The target is an isochorismatase-like domain-containing protein, with this sequence: MHQSYIPTEALDRVAWMRGGHHKIIVNPARTAHIVVDLQVGFMGEGALLEIPIARGIVENVNRVSRALRSAEGTIAYVQYKFDPDEPHHWGSHYDRMTPDAVERIRAAFTVDAEQHALWPGLDIQPEDLIVPKTRWSAFIPGTCDLGSLLKARGIDTLVVTGTTTNCCCESTMRDAMQMGYHVLFVQDGNATRGDAVHNASLANMLLFGDVVTADEAISRIEAGQHSEAA

The starting binder was a nanobody (VHH): EVQLVESGGGLVQPGGSLRLSCTTSTSDIRKYRFGWYRQAPGKQRELVASIYGEFLTVYADSMKGRFTISRDNARNTVFLEMNNLTTEDTAVYYCNALRQGEDGRLSNYWGQGTQVTVSS

This is the structural model for those sequences.
Amino acid sequence: MHQSYIPTEALDRVAWMRGGHHKIIVNPARTAHIVVDLQVGFMGEGALLEIPIARGIVENVNRVSRALRSAEGTIAYVQYKFDPDEPHHWGSHYDRMTPDAVERIRAAFTVDAEQHALWPGLDIQPEDLIVPKTRWSAFIPGTCDLGSLLKARGIDTLVVTGTTTNCCCESTMRDAMQMGYHVLFVQDGNATRGDAVHNASLANMLLFGDVVTADEAISRIEAGQHSEAA
Amino acid sequence: EVQLVESGGGLVQPGGSLRLSCTTSTSDIRKYRFGWYRQAPGKQRELVASIYGEFLTVYADSMKGRFTISRDNARNTVFLEMNNLTTEDTAVYYCNALRQGEDGRLSNYWGQGTQVTVSS
Repeated sequence: MHQSYIPTEALDRVAWMRGGHHKIIVNPARTAHIVVDLQVGFMGEGALLEIPIARGIVENVNRVSRALRSAEGTIAYVQYKFDPDEPHHWGSHYDRMTPDAVERIRAAFTVDAEQHALWPGLDIQPEDLIVPKTRWSAFIPGTCDLGSLLKARGIDTLVVTGTTTNCCCESTMRDAMQMGYHVLFVQDGNATRGDAVHNASLANMLLFGDVVTADEAISRIEAGQHSEAA
Repeated sequence: EVQLVESGGGLVQPGGSLRLSCTTSTSDIRKYRFGWYRQAPGKQRELVASIYGEFLTVYADSMKGRFTISRDNARNTVFLEMNNLTTEDTAVYYCNALRQGEDGRLSNYWGQGTQVTVSS
């Protein structure tokens, strides 16, 4: 796991706007755990886009999923796939890649490829959602069904874990907040290359929602469960 | 349609060992993630170990070093070797086979389970 750190300056900046006391309240029945791109291609030893430290977050991801599932919340595994049409529609990304790099990504992340598979260590249950996406954010129109699936379930709150902290996870959270979701970003449930990059993303995420540990996310889920029972 | 049949459960003393077997009806065993899950009384079902592809195995942290998952492709069978058992390992153990189809839909198959009881 990363050694997480949020600078006091970043905390102080949001405090004046919020008065220091505006924590997101979790209603588990309206909450989804969004697990971003925990796939063999990012997690496996020797995999194309391996992030070695990411193997260390899996237990925390599973703990958050189990807590939310127990409280009748929603679990959604977001899974990157290569789409042959995206190089035609996403030139800002693919024009900057060599043909060899594109072909290696295509071979690794086509459905049925070993590296495309969700990480085998994920505690996947029958009721969980598997949601393909073709871009970094899970909310880019025409590329992912996550938004419509969440709307159909009356979801208004997200808990975000996965890879990478600063790319797919951050992009997804930024879009989710601007779409009206309350978002918890789990600092010890996200991973990228290097603590400095991870911590820069944590500082950014303060503007978009709450940055919490897995223990704190679970605590808020459990508190919301007891409040619903009352 | 994939059918899974678990066997090898039973009563064992603390410190003992058991070997669970899961026989599958599929001949295309490489395309599935096979998982052993367990459910203790009053608890949620949890993943214990999984095997995918040629030789990728993953274990829950609490099982590290005590349990071994393996696969015999010729006999369409997945195994769980459980060593140094404690009363906390008492549960129903389920075999799971998971595969994502070309349409992105998840095929998710479960056995009926086998009881493991570790009695002090």

The site centred on a target loop running from about V111 to P126, flanked by the strand residues Q79, I130 and P132. The nanobody met it with its three CDR loops and part of its framework. Residues are numbered sequentially along each chain, with no antibody scheme. Every structure and binding change here was computed, and none was observed in an experiment. Each round altered the best design so far, called the reference.

Round 1 made the changes L56E and E102Q, and this form was predicted to perform far worse than the reference. In the binder's CDR2, L56 had rested against the target's V40, W119 and P120, a nonpolar patch that probably suits a charged glutamate poorly. E102Q removed a negative charge near the target's D112, but the pair had no reliable pose, and their effects could not be separated.

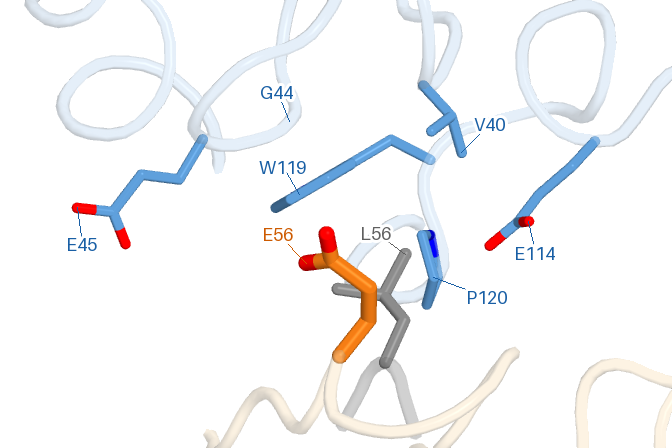
L56E near the target's V40, W119 and P120, with the old side chain in gray, the new one in orange and target residues in blue. Dashes in these pictures mark polar contacts in a single prediction; some don't hold up in repeat predictions, and the text doesn't count them.

Round 2 tried Y52D, and the modelled complex weakened sharply. The CDR2 tyrosine had lain across the target's E114, A117 and P120, while the variant found no dependable placement. Aspartate likely hurt twice, giving up the broad ring and bringing negative charge toward E114.

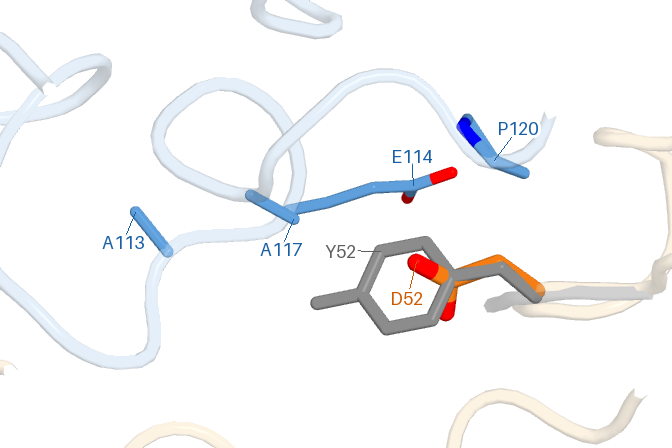
Y52D, laid onto the earlier pose, beside the target's E114, A117 and P120.

Round 3 tested S50Q with Q100L, and the computed verdict was strongly unfavorable. The binder's S50 had hydrogen-bonded to the backbone of the target's P120, and Q100 in CDR3 to the target's Q79. Glutamine may be too long for the first job, and leucine's side chain cannot do the second. Either could explain why the pose became uncertain.

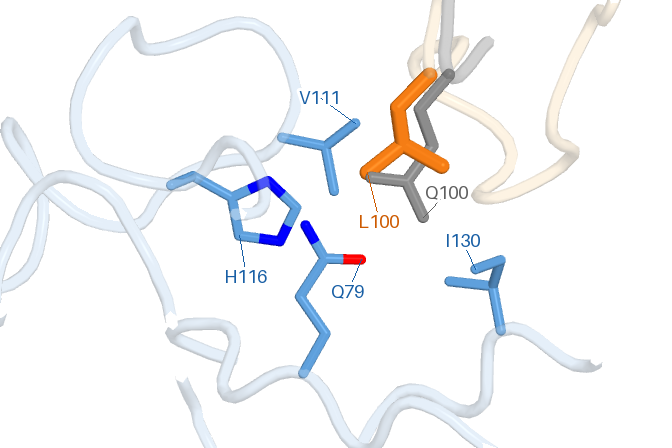
Q100L, laid onto the earlier pose, near the target's Q79, V111, H116 and I130.

In round 4, Y52N and Q100R made the binder far less potent in the prediction, with no trustworthy pose. Asparagine offered less surface than the ring that had covered the target's E114, A117 and P120. Arginine was longer and charged, and may have been unable to reproduce the bond to the target's Q79.

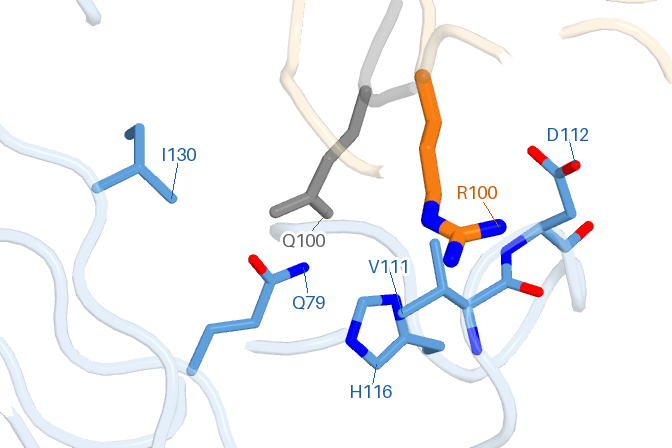
Q100R, laid onto the earlier pose, near the target's Q79, V111, D112 and H116.

Round 5 introduced G104Y, which was predicted to outperform the reference. This CDR3 glycine had made no lasting contact. Tyrosine nestled among the target's Q79, K81, V111, H116, I130 and P132 and hydrogen-bonded to H116, apparently filling an unused hollow with both polar and nonpolar walls. The binder's E102 also reached V111, although framework R45 lost its bonds to the target's Q125. G104Y was carried forward.

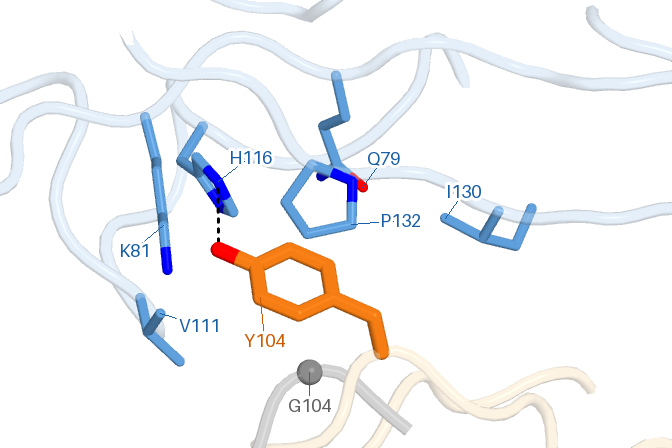
G104Y among the target's Q79, K81, V111, H116, I130 and P132.

With Y104N in round 6, the computed complex weakened. Of the tyrosine's target partners, asparagine kept only P132, and the bond to H116 disappeared. A few framework contacts were gained, but a small polar side chain seemed unable to stand in for the ring.

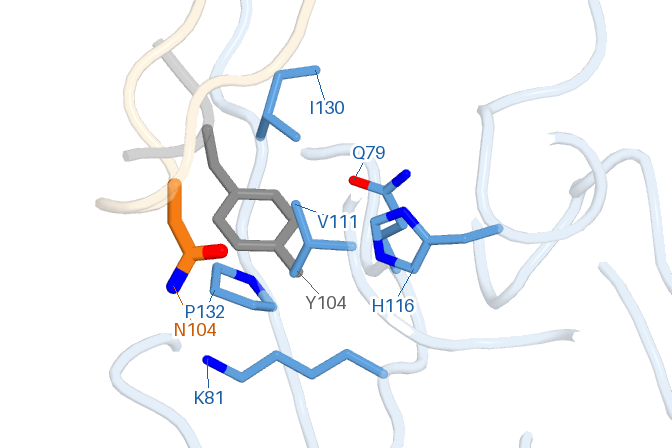
Y104N near the target's V111, H116, I130 and P132.

Round 7 paired R33E with L56H, and the predicted effect was very unfavorable. In the reference, R33 of CDR1 lay against the target's P120 and bonded to the backbone of P120 and L122. Glutamate cannot donate such bonds, and histidine put a polar ring where leucine had met V40, W119 and P120. No convincing pose emerged to tell the two apart.

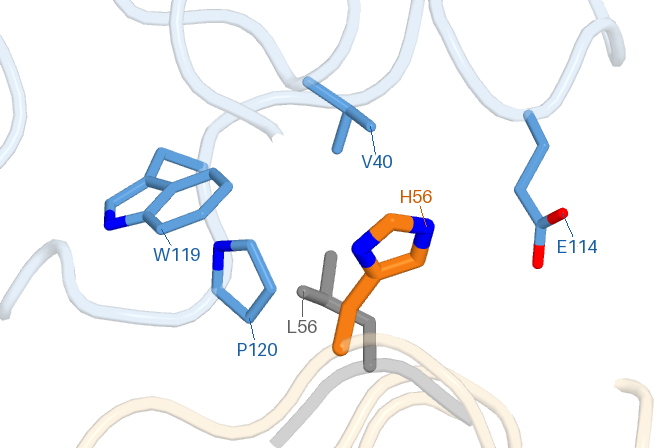
L56H, laid onto the earlier pose, near the target's V40, W119 and P120.

G53Y, in round 8, left the binder much less potent by prediction and without a reliable pose. The glycine had only grazed the target's E114, so lost contacts do not explain the result. CDR2 may need glycine's backbone freedom here, or may lack room for a ring.

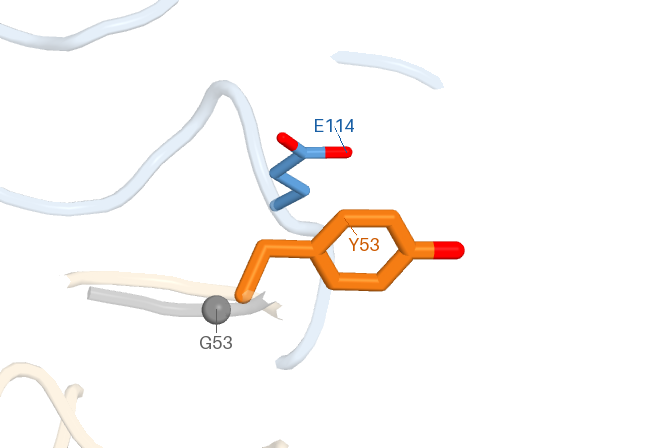
G53Y beside the target's E114.

Round 9 combined Y52N and V58Y, a form predicted to perform worse than the reference. N52 kept the target's P120 and gained a bond to the backbone of L118, but let go of E114 and A117. Y58 touched P120 and G121 but lost valine's contact with W119. The binder's K31 gained a salt bridge to the target's D112, while Q100 and Y104 both lost Q79. Since Y52N held a pose here, it probably did not account for all of round 4's loss.

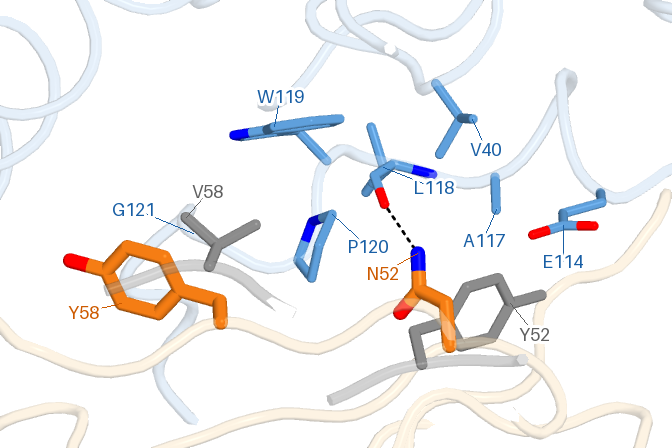
Y52N and V58Y along the target's A117, L118, W119, P120 and G121.

After R33Y and Y104F in round 10, the modelled complex weakened greatly and its pose became uncertain. Tyrosine at 33 was unlikely to reproduce arginine's bonds to the target's P120 and L122 backbone. Phenylalanine at 104 kept the ring but lacked the hydroxyl available to bond with the target's H116. The pairing left the value of that hydroxyl unresolved.

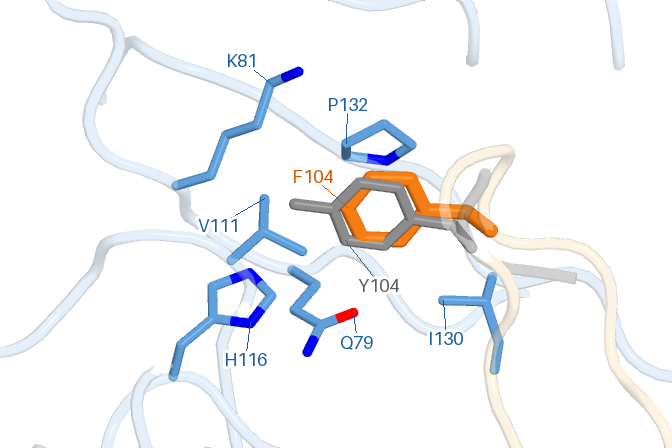
Y104F among the target's Q79, K81, V111, H116, I130 and P132.

Round 11 tested S50I, and the computed call was strongly unfavorable. Serine had sat against the target's P120 and bonded to its backbone, whereas isoleucine gave no dependable pose. Together with the earlier glutamine, this suggested a tight spot suited to a small hydrogen-bond donor.

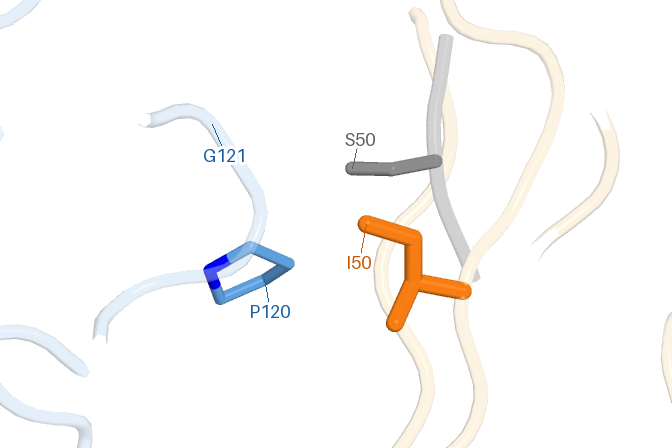
S50I beside the target's P120 and G121.

In round 12, V58I and E102A were predicted to make the binder far less potent. V58 had touched the target's W119, P120 and G121, and isoleucine's extra carbon may have crowded that loop. Alanine removed a like charge near the target's D112, but also trimmed a side chain that had touched V111. With no settled pose, the cause stayed open.

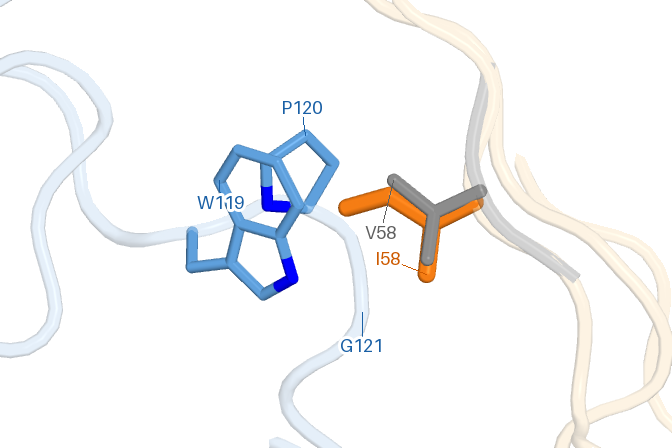
V58I, laid onto the earlier pose, against the target's W119, P120 and G121.

Round 13 brought E54S and N108F, and this form was predicted to do better than the reference. In CDR3, N108 had touched only the target's P126, while phenylalanine spread over I124, Q125 and P126. In CDR2, position 54 just brushed the target's E114 before and after, though serine removed a negative charge near it. Either added packing or eased repulsion could have helped, and both changes were carried forward.

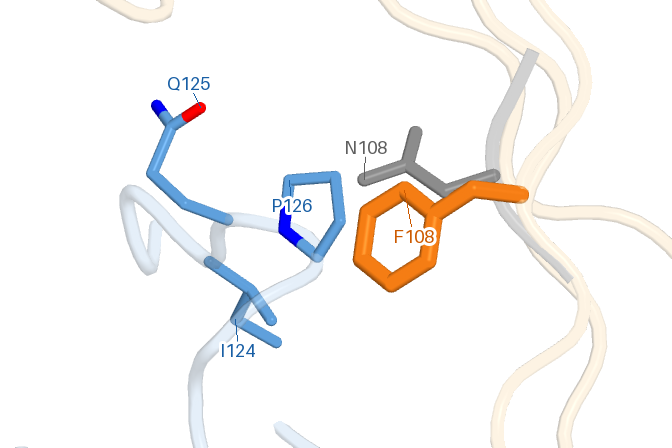
N108F beside the target's I124, Q125 and P126.

With E102Q and F108V in round 14, the computed complex weakened severely and had no reliable pose. E102 had only skimmed the target's V111, while F108 had covered I124, Q125 and P126. Valine's shorter reach is a plausible cause, but E102Q was also present in round 1's steep drop and cannot be cleared.

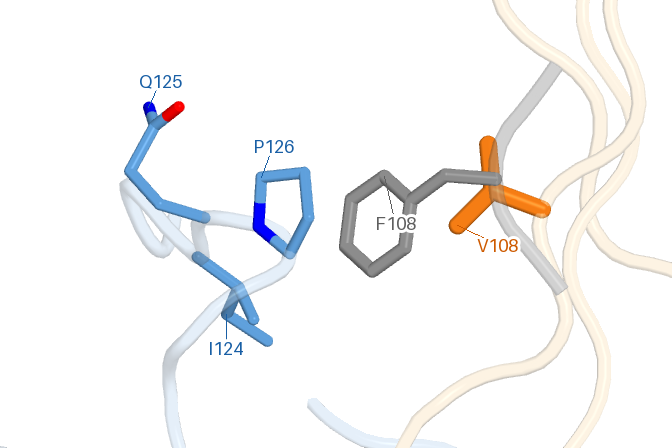
F108V beside the target's I124, Q125 and P126.

Round 15 tested R33H, and the prediction was strongly unfavorable. Histidine touched the target's A117 and gave up arginine's bonds to the backbone of P120 and L122. The whole binder shifted, bringing its F55 onto the target's V40 and A47, while framework Y37 and Q44 lost their bonds to the backbone of I124 and R66. Arginine's long reach and hydrogen-bond donors seemed to anchor the pose, consistent with the earlier glutamate and tyrosine variants.

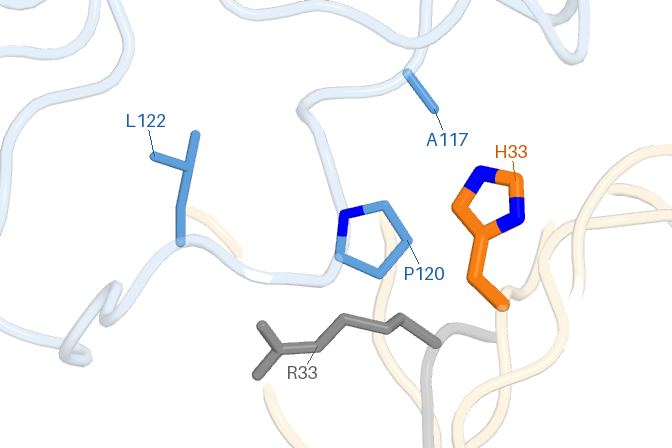
R33H near the target's A117, P120 and L122.

L98F, in round 16, lowered the binder's predicted potency. The CDR3 leucine had hardly reached the target's I124, whereas phenylalanine pressed against both I124 and I130, and the binder's L106 picked up P126. These gains do not explain the decline, though the larger ring may have strained its surroundings.

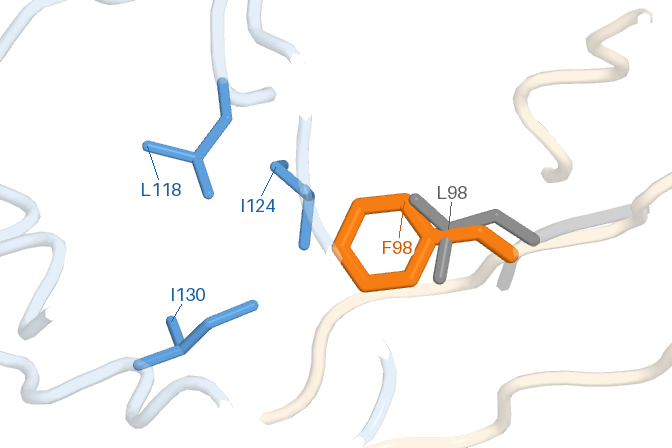
L98F near the target's L118, I124 and I130.

Round 17 tried V58A, which was predicted to perform better than the reference. Alanine kept the target's P120 and gave up valine's contacts with W119 and G121, while the binder's S54 gained a hydrogen bond to the target's E114. Less bulk may have let CDR2 settle more comfortably, a reading that also fits the paired results with tyrosine and isoleucine here. V58A was kept.

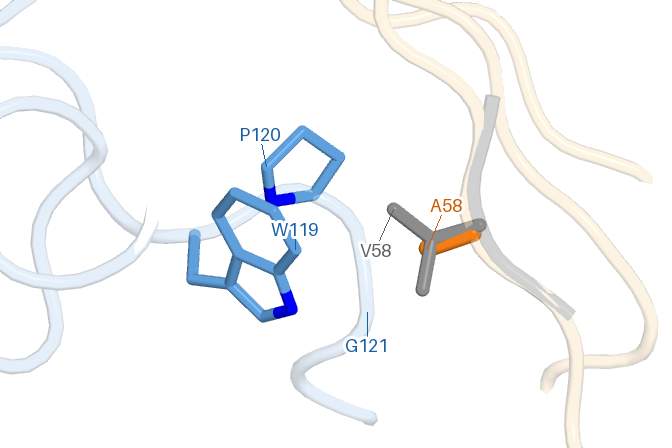
V58A beside the target's W119, P120 and G121.

The best design overall carried E54S, V58A, G104Y and N108F. It was predicted to bind far better than the start, with a confidently modelled interface.

Its sequence was: EVQLVESGGGLVQPGGSLRLSCTTSTSDIRKYRFGWYRQAPGKQRELVASIYGSFLTAYADSMKGRFTISRDNARNTVFLEMNNLTTEDTAVYYCNALRQGEDYRLSFYWGQGTQVTVSS

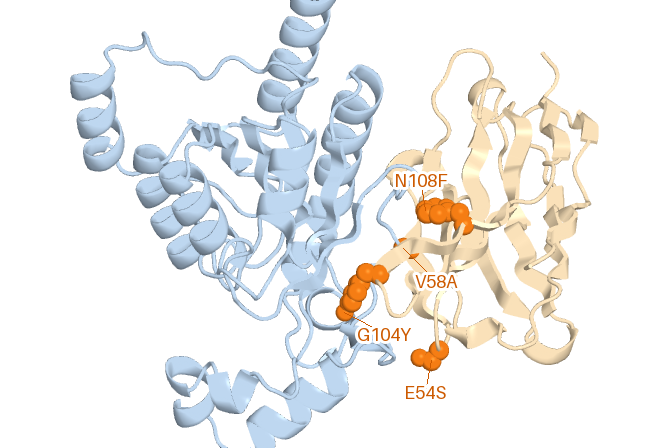
The final complex, with the target in pale blue, the binder in pale orange and the side chains that differ from the start as orange spheres.

The predictions favor a binder that grips the target's P120 loop closely. That means arginine at binder position 33 and a small serine at 50 to bond with the loop's backbone, tyrosine at 52 to cover it, glycine at 53 and a small alanine at 58. Leucine at 56 against the target's V40 and serine at 54 beside E114 suit their surroundings, although neither position was changed alone. Framework Y37, Q44 and R45, never varied, add bonds to the target's I124, R66 and Q125.

In CDR3, the predictions favor tyrosine at 104, filling the hollow by the target's H116, I130 and P132. Paired changes lend weaker support to phenylalanine at 108 over I124 to P126 and glutamine at 100 facing Q79. They argue against losing the backbone bonds, placing an acid at 52, or adding bulk at 50, 53, 98 and probably 58. Extra size was rewarded most clearly at 104, where the target appeared to have room waiting for it.